The target is an immunity protein 30 domain-containing protein from Gammaproteobacteria.

Target sequence: MSLISELKKYSKLKSEADMKCFSDIVRKMAASKNNRYISVILLYLDDESEHIDLMNVLIGMAESFNSVDYVQCVLDNIEALNKFAPDWLEHITYRITNSEDYSNTYKALLKTHPNSDAIRRFLINFSKANPEKNTVIKSIVEDDNLRSLCRRPHL

Starting nanobody, numbered sequentially along the chain: QVQLQESGGGLVQPGGSLRLSCAASGRTDGVYSTSWFRQAPGKEREFVAVAKWVGGRTFYADSVQGRFTVSRDDAKNTVYLQMNSLKPEDTAVYYCAIVIRIGANNYEQYWGQGTQVTVSA

The two are predicted to dock like this:
Amino acid sequence: MSLISELKKYSKLKSEADMKCFSDIVRKMAASKNNRYISVILLYLDDESEHIDLMNVLIGMAESFNSVDYVQCVLDNIEALNKFAPDWLEHITYRITNSEDYSNTYKALLKTHPNSDAIRRFLINFSKANPEKNTVIKSIVEDDNLRSLCRRPHL
Amino acid sequence: QVQLQESGGGLVQPGGSLRLSCAASGRTDGVYSTSWFRQAPGKEREFVAVAKWVGGRTFYADSVQGRFTVSRDDAKNTVYLQMNSLKPEDTAVYYCAIVIRIGANNYEQYWGQGTQVTVSA
Repeated sequence: MSLISELKKYSKLKSEADMKCFSDIVRKMAASKNNRYISVILLYLDDESEHIDLMNVLIGMAESFNSVDYVQCVLDNIEALNKFAPDWLEHITYRITNSEDYSNTYKALLKTHPNSDAIRRFLINFSKANPEKNTVIKSIVEDDNLRSLCRRPHL
Repeated sequence: QVQLQESGGGLVQPGGSLRLSCAASGRTDGVYSTSWFRQAPGKEREFVAVAKWVGGRTFYADSVQGRFTVSRDDAKNTVYLQMNSLKPEDTAVYYCAIVIRIGANNYEQYWGQGTQVTVSA
């Protein structure tokens, strides 16, 4: 049975034993270093879940991958996460903005992302929700850097 | 609409303490976060502290970490900033801000008028 199929078997989280099995499989996925598991892990985030500790395990395991691969998967899944786990997406985006490495990676990957318009729209709303992040988000979206706002006239 | 009233500012000596309050009135259902910013003369407004509704998380600017504590009283719709071990560098107008969630990915910000904190010998 694949790790993906095995994870699904315990995903209803009906008991503490199910939760332990689910968590152990997620840890195995992360330990394998197979990037296909990043999106699998992220898409089990669930705003309706009462199992906050398990949601934090999902985030921690996704973050254990190489930063470029992790951030790429966050961007690739922005619309699905925003639809099914908007509060957890907000949380992981906040964590990304707390890290210079993640923020720079996010900026670089956004520039050429096929869904960049939707990601930028998400970030505008994120800034409304998190005014303390306005400066870092402005830098990520390259919304007229402060340099551009101070454009020198022709001399 | 939402209205915010800050209070508790004043003059204090270095090493002293103050507690700021931010009372929210009006339409306050759906509060997503409450935060404190400050602005010293000639400087840009800077983040101080935030309390997030989701996950009960709090975050602090590095310059105040370990000295300031944000807390809230949901029954009074009031947020507090406890400021200990105050330094002259903490002198500023302190603003509270509330973010209200009005829908999925839809937020409104409200800001207070500020309260002056002066730390001087």

All structures are computed, and every change in binding reflects a prediction of the interface, not a measurement.

Introducing serine 33 to tyrosine in the nanobody's CDR1 and tyrosine 107 to phenylalanine in CDR3 is predicted to leave binding about the same. Ser33 only grazes target Ala129, whereas Tyr33 lies against target Lys128, Ala129 and Pro131 and hydrogen bonds to the Lys128 backbone. Phe107 retains tyrosine's packing on Lys128 and Ala129. The binder shifts, exchanging contacts elsewhere, which may offset the additions. The starting design remains the baseline.

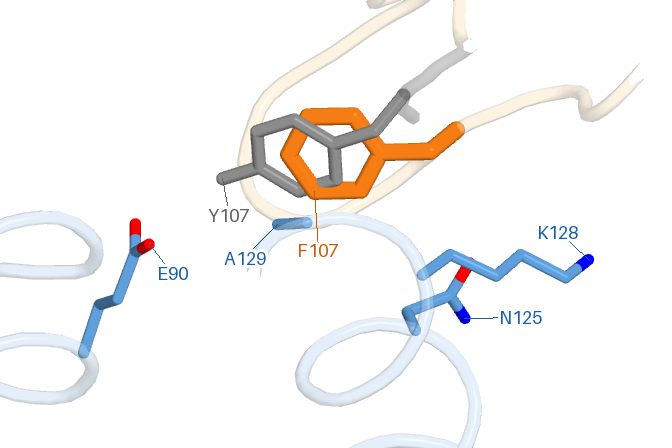
Tyrosine 107 to phenylalanine near target Glu90, Asn125, Lys128 and Ala129, with the old side chain gray, the new one orange and target residues blue. The close-ups each come from a single predicted structure, whose polar contacts are dashed; the text goes by what most predictions agree on, which may be fewer bonds.

Per the model, phenylalanine 59 to tyrosine in CDR2 with tyrosine 107 to phenylalanine probably leaves recognition of the target intact. Either ring at 59 rests on target Tyr94, and either ring at 107 on target Lys128 and Ala129, so the hydroxyls appear to matter little in this pose. Neither mutation is kept.

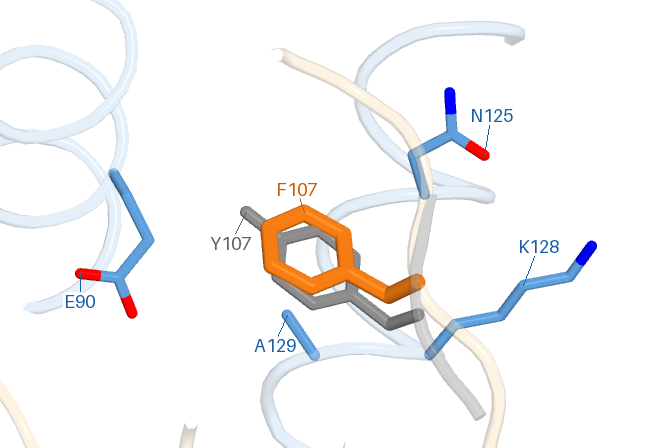
Tyrosine 107 to phenylalanine beside target Glu90, Asn125, Lys128 and Ala129.

The modelled interface after lysine 52 to tyrosine and glycine 55 to asparagine, both in CDR2, is plausibly more stable. Lys52 contacts target Tyr94 and Asn130 and forms a salt bridge with Glu132. Tyr52 instead lies against Glu132 and hydrogen bonds to it and to the Ala129 backbone, combining a flat surface with a polar tip. The binder repositions, bringing its Ser35, Phe37 and Arg45 to target Pro131, Asn134 and Lys138, respectively. Neither residue at 55 makes a lasting contact, so Tyr52 is the likelier contributor, though it is not tested alone. This candidate becomes the baseline.

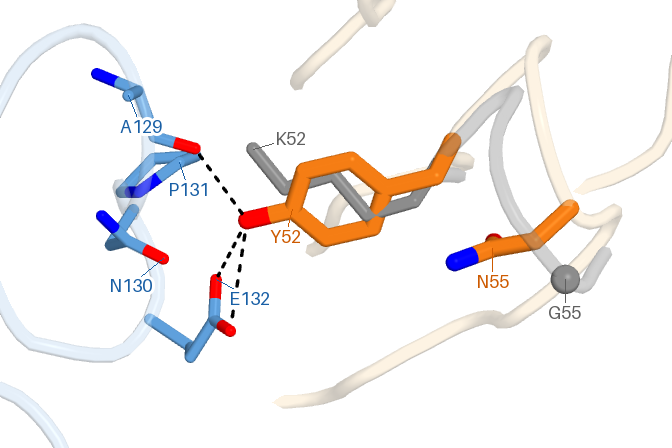
Lysine 52 to tyrosine and glycine 55 to asparagine near target Ala129, Asn130, Pro131 and Glu132, with the old binder superimposed on the new pose.

Introducing aspartate 29 to serine and tyrosine 32 to histidine in CDR1 is expected to raise binding. His32 preserves tyrosine's packing on target Ala129 and adds a hydrogen bond to its backbone, for which the shorter ring may be better placed. Position 29 has no persistent contact, although removing its charge could help near an acidic target. Both mutations enter the baseline.

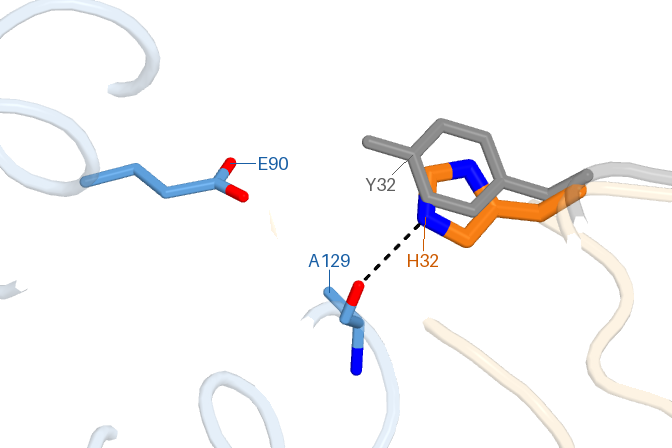
Tyrosine 32 to histidine near target Glu90 and Ala129.

Per the model, phenylalanine 59 to glutamate with tyrosine 107 to arginine probably impairs recognition severely. In the baseline, Phe59 lies against target Glu132 and Tyr107 covers target Lys128 and Ala129. The candidate has no reliable placement, so any explanation is tentative, but it removes both rings and could bring like charges near Glu132 and Lys128. The baseline stands.

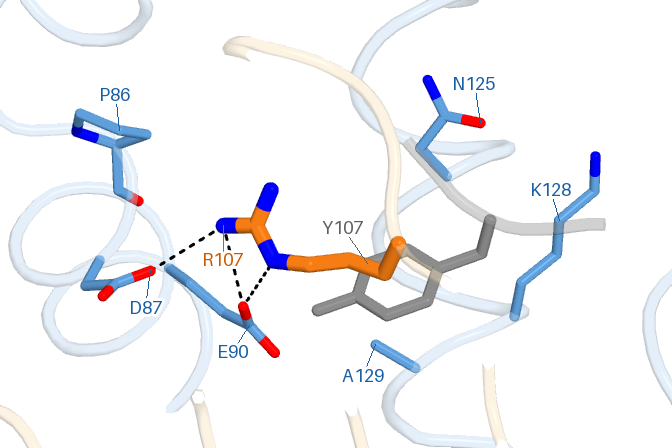
Tyrosine 107 to arginine with target Pro86, Asp87, Glu90, Asn125, Lys128 and Ala129.

The predicted interface after tyrosine 107 to leucine and glutamine 109 to methionine in CDR3 is plausibly far less stable. Both original residues rest on target Lys128, and the model cannot place the candidate with confidence. Hydrophobic character alone may be insufficient on this helix. Both mutations are dropped.

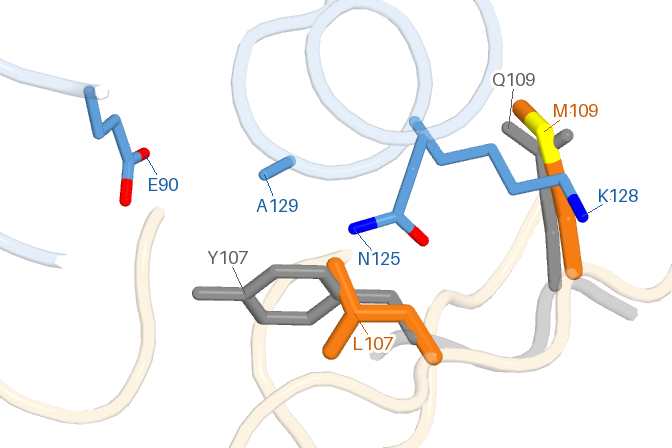
Tyrosine 107 to leucine and glutamine 109 to methionine near target Glu90, Asn125, Lys128 and Ala129.

Introducing asparagine 105 to tryptophan and tyrosine 107 to asparagine in CDR3 is predicted to lower binding. Trp105 trades hydrogen bonds to target Asn82 and the Pro86 backbone for packing on Asn82 and Phe122. Asn107 hydrogen bonds to target Asn125 but leaves Lys128 and Ala129, and the pose moves. The new contacts apparently do not compensate, and the baseline is unchanged.

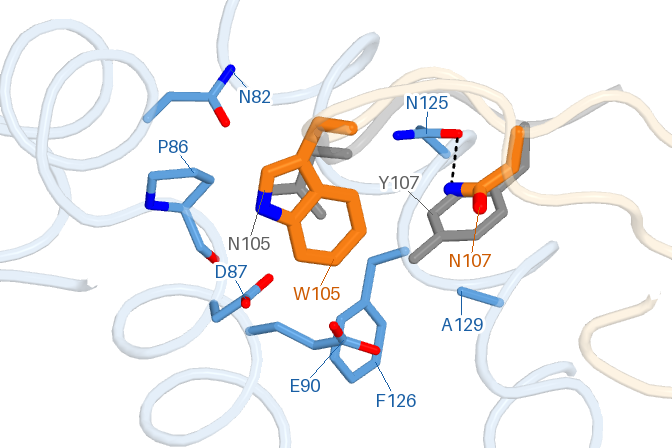
Asparagine 105 to tryptophan and tyrosine 107 to asparagine among target Asn82, Pro86, Asp87, Glu90, Asn125, Phe126 and Ala129.

Per the model, alanine 104 to lysine with asparagine 105 to glycine in CDR3 probably enhances recognition. Ala104 only touches target Pro86, whereas Lys104 reaches an acidic target loop, lying against Asp47, hydrogen bonding to its backbone and forming a salt bridge with Glu48. Gly105 gives up asparagine's side-chain bonds but retains the backbone bond to target Asn125, and binder Tyr107 gains a hydrogen bond to target Glu90. Glycine may let the loop settle while lysine supplies complementary charge. The pair joins the baseline.

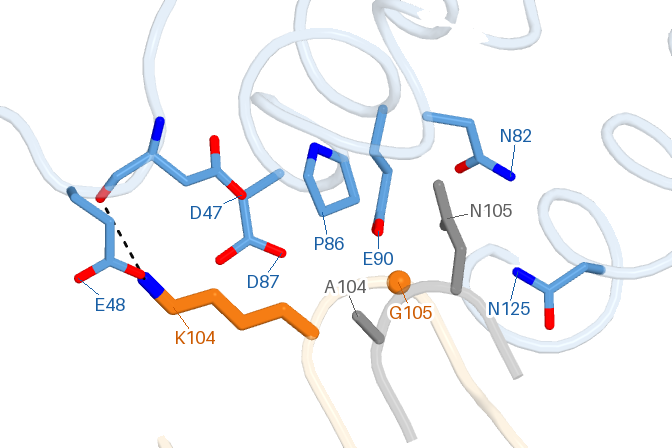
Alanine 104 to lysine and asparagine 105 to glycine near target Asp47, Glu48, Pro86, Asp87 and Asn125.

The computed interface after tyrosine 52 to asparagine and lysine 104 to isoleucine is plausibly much less stable. Asn52, probably too short, loses hold of target Ala129 and Glu132. Ile104 touches target Pro86 but cannot pair with Glu48. Two separate anchors go at once, and the candidate is discarded.

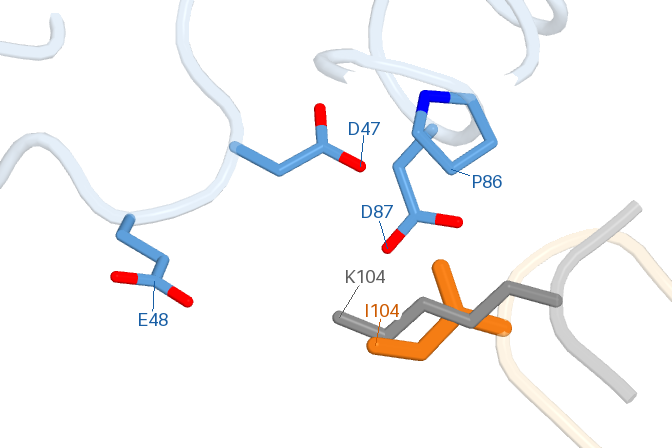
Lysine 104 to isoleucine near target Asp47, Glu48, Pro86 and Asp87.

Introducing valine 99 to glutamine and glycine 105 to tyrosine in CDR3 is expected to lower binding. Gln99 adds target Pro131 to valine's contact with Lys128, and Tyr105 rests on target Pro86. However, binder Arg101 loses its salt bridge with target Asp87, and binder Lys104 leaves target Asp47. Added bulk may displace the loop's charged residues. Neither mutation is retained.

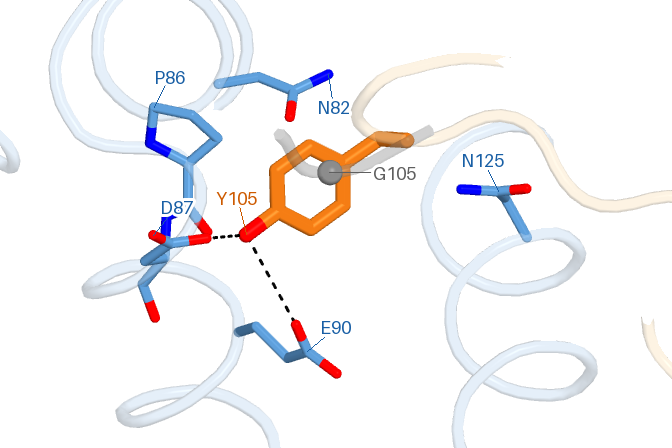
Glycine 105 to tyrosine beside target Asn82, Pro86, Asp87, Glu90 and Asn125.

Per the model, lysine 104 to aspartate with glycine 105 to arginine probably impairs recognition. Asp104 no longer engages target Asp47 and Glu48, which share its charge. Arg105 forms salt bridges with target Asp47 and Asp87, but the binder's Arg101 loses Asp87 and its Tyr107 loses target Glu90. Moving the positive charge along the loop seems to cost existing bonds, and the baseline stays.

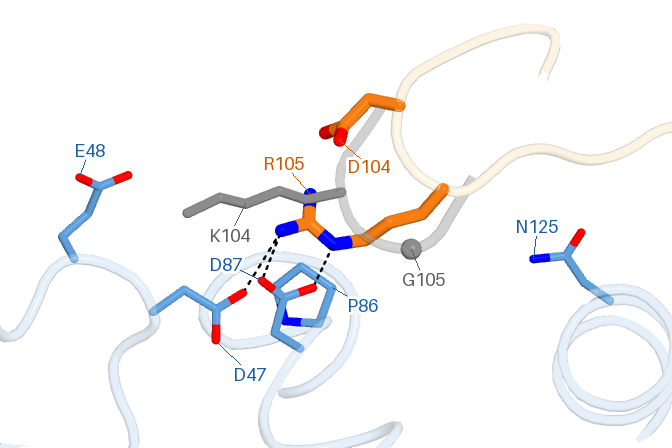
Lysine 104 to aspartate and glycine 105 to arginine near target Asp47, Glu48, Pro86, Asp87 and Asn125.

The modelled interface after phenylalanine 59 to isoleucine and valine 99 to threonine is plausibly more stable. Ile59 maintains the packing on target Glu132, suggesting that a ring is unnecessary there. Thr99 is close to valine in shape and still rests on target Lys128, while its hydroxyl permits a new hydrogen bond to that residue's backbone. This may explain the gain, although the mutations are not separated. Both are carried into the baseline.

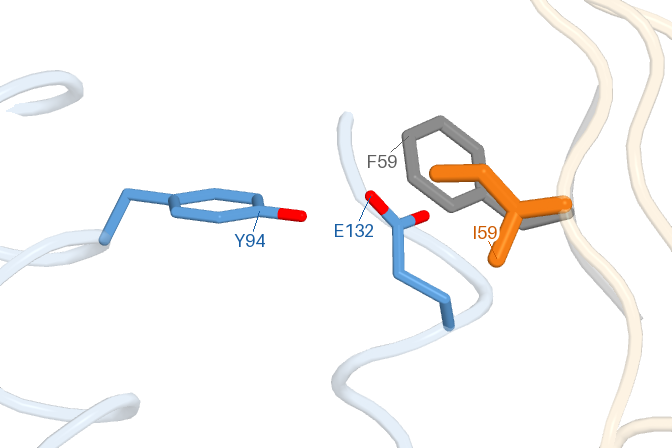
Phenylalanine 59 to isoleucine near target Tyr94 and Glu132.

Introducing serine 35 to tyrosine in CDR1 and glycine 105 to threonine is predicted to lower binding sharply. The small Ser35 sits against target Pro131, and Gly105 bonds to target Asn125 through its backbone. No dependable pose emerges for the candidate, so crowding at either site is only a conjecture. The baseline is retained.

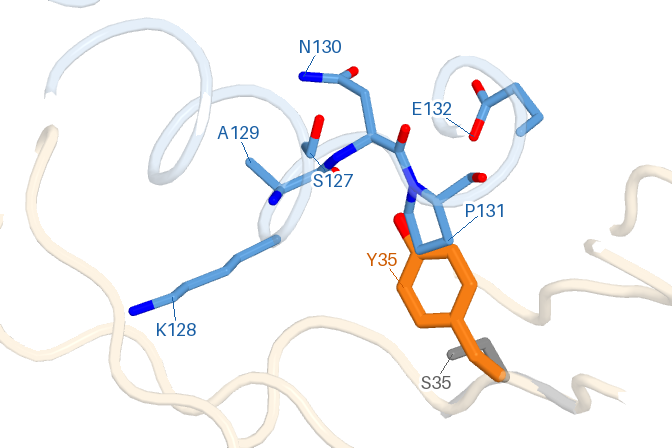
Serine 35 to tyrosine near target Ser127 through Glu132, with the variant superimposed on the earlier design's pose.

Per the model, tyrosine 52 to phenylalanine with glycine 105 to glutamate probably impairs recognition greatly. Lacking the hydroxyl, Phe52 touches target Pro131 but makes no hydrogen bond to Ala129 or Glu132. Glu105 brings negative charge close to target Asp87, whose salt bridge with binder Arg101 disappears. Either change could account for the decline, and neither is kept.

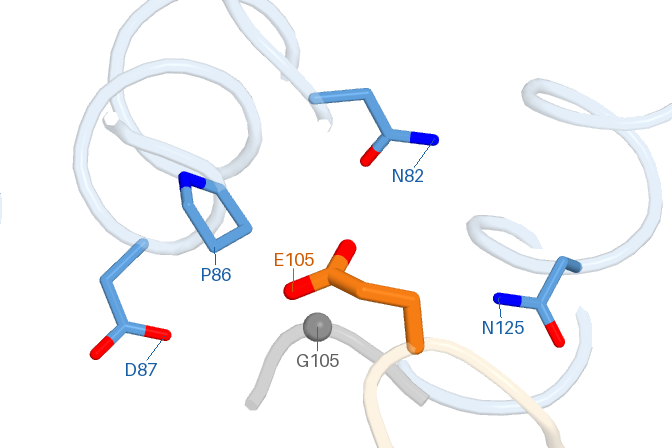
Glycine 105 to glutamate beside target Asn82, Pro86, Asp87 and Asn125.

The predicted interface after histidine 32 to tyrosine and tyrosine 107 to arginine is plausibly far less stable. Tyr32 still touches target Ala129 but forfeits histidine's bond to its backbone. Arg107 turns the hydrogen bond with target Glu90 into a salt bridge, yet the pose shifts and binder Glu44 parts from target Lys138. The new charge pair appears not to make up for these losses, and the baseline holds.

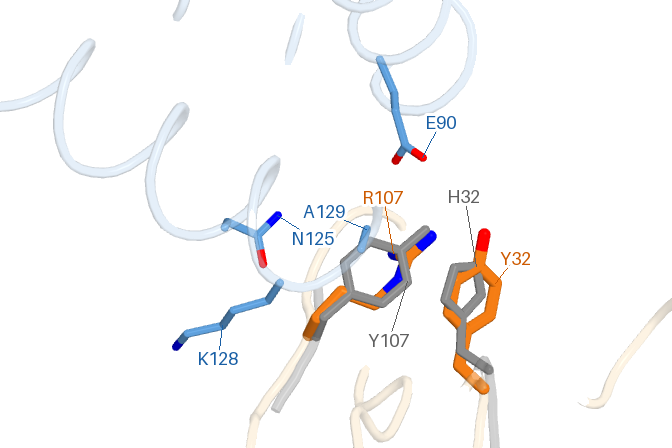
Histidine 32 to tyrosine and tyrosine 107 to arginine near target Glu90, Asn125, Lys128 and Ala129.

Introducing lysine 104 to asparagine and tyrosine 107 to leucine is expected to lower binding substantially. The shorter, neutral Asn104 falls away from target Asp47, Glu48 and Pro86. Leu107 lies along target Asn125, Lys128 and Ala129 but cannot hydrogen bond to Glu90. Binder His32 and Arg101 also lose polar contacts, suggesting a disturbance beyond the mutated sites. The candidate is set aside.

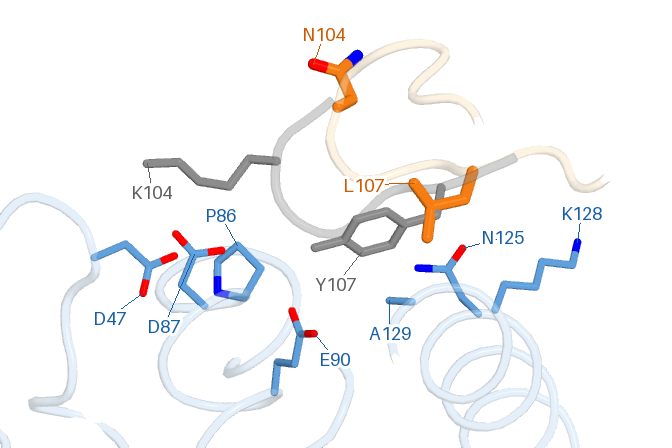
Lysine 104 to asparagine and tyrosine 107 to leucine with target Asp47, Pro86, Glu90, Asn125, Lys128 and Ala129.

Per the model, tyrosine 52 to leucine with glycine 105 to threonine probably impairs recognition severely. Leu52 retains none of tyrosine's contacts with target Ala129 and Glu132. Thr105 touches target Asn82 and Pro86, but binder Lys104 loses target Asp47 and Glu48, and binder Tyr107 loses target Glu90. A side chain at 105 again seems to unsettle its neighbors. The baseline is unchanged.

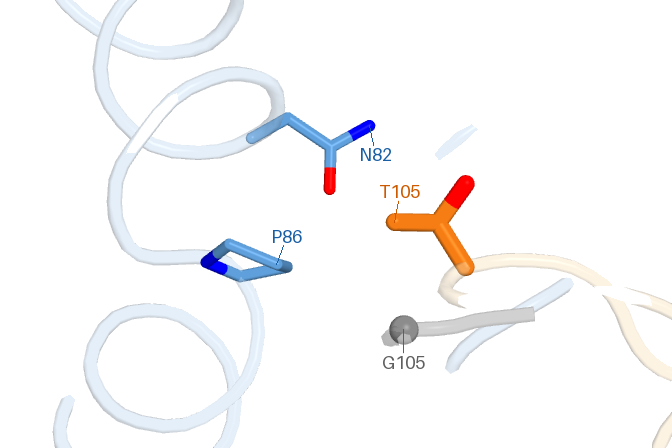
Glycine 105 to threonine near target Asn82 and Pro86.

The best design carries Ser29, His32, Tyr52, Asn55, Ile59, Thr99, Lys104 and Gly105. Its interface is modelled with confidence, and it is predicted to bind far better than the starting nanobody.

Final sequence: QVQLQESGGGLVQPGGSLRLSCAASGRTSGVHSTSWFRQAPGKEREFVAVAYWVNGRTIYADSVQGRFTVSRDDAKNTVYLQMNSLKPEDTAVYYCAITIRIGKGNYEQYWGQGTQVTVSA

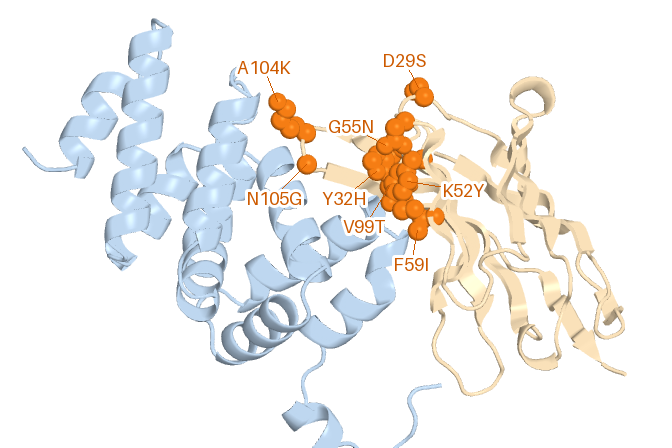
The whole final complex, with the target pale blue, the binder pale orange and side chains that differ from the start as orange spheres.

The predictions favor a binder that combines close packing with hydrogen bonds along target Lys128 to Glu132. Binder His32 and Tyr52 bond to the target's Ala129 backbone, Thr99 to its Lys128 backbone, and Tyr52 also to its Glu132. Binder Ser35, Phe37, Phe47 and Val50 surround target Pro131, while a nonpolar residue at 59 rests on Glu132. On the acidic side, the model favors long, positive side chains at binder 101 and 104, facing target Asp87 and Glu48. It also favors glycine at 105 and an aromatic ring at 107, where tyrosine can reach target Glu90. Binder Glu44 and Arg45 extend the interface to target Lys138.

Because mutations come in pairs, individual assignments remain inferences. The predictions nonetheless disfavor replacing Tyr52, losing the ring at 107 or the positive charge at 104, restoring a side chain at 105, enlarging 35 or 99, and placing acidic residues at 59, 104 or 105, near the target's own carboxylates.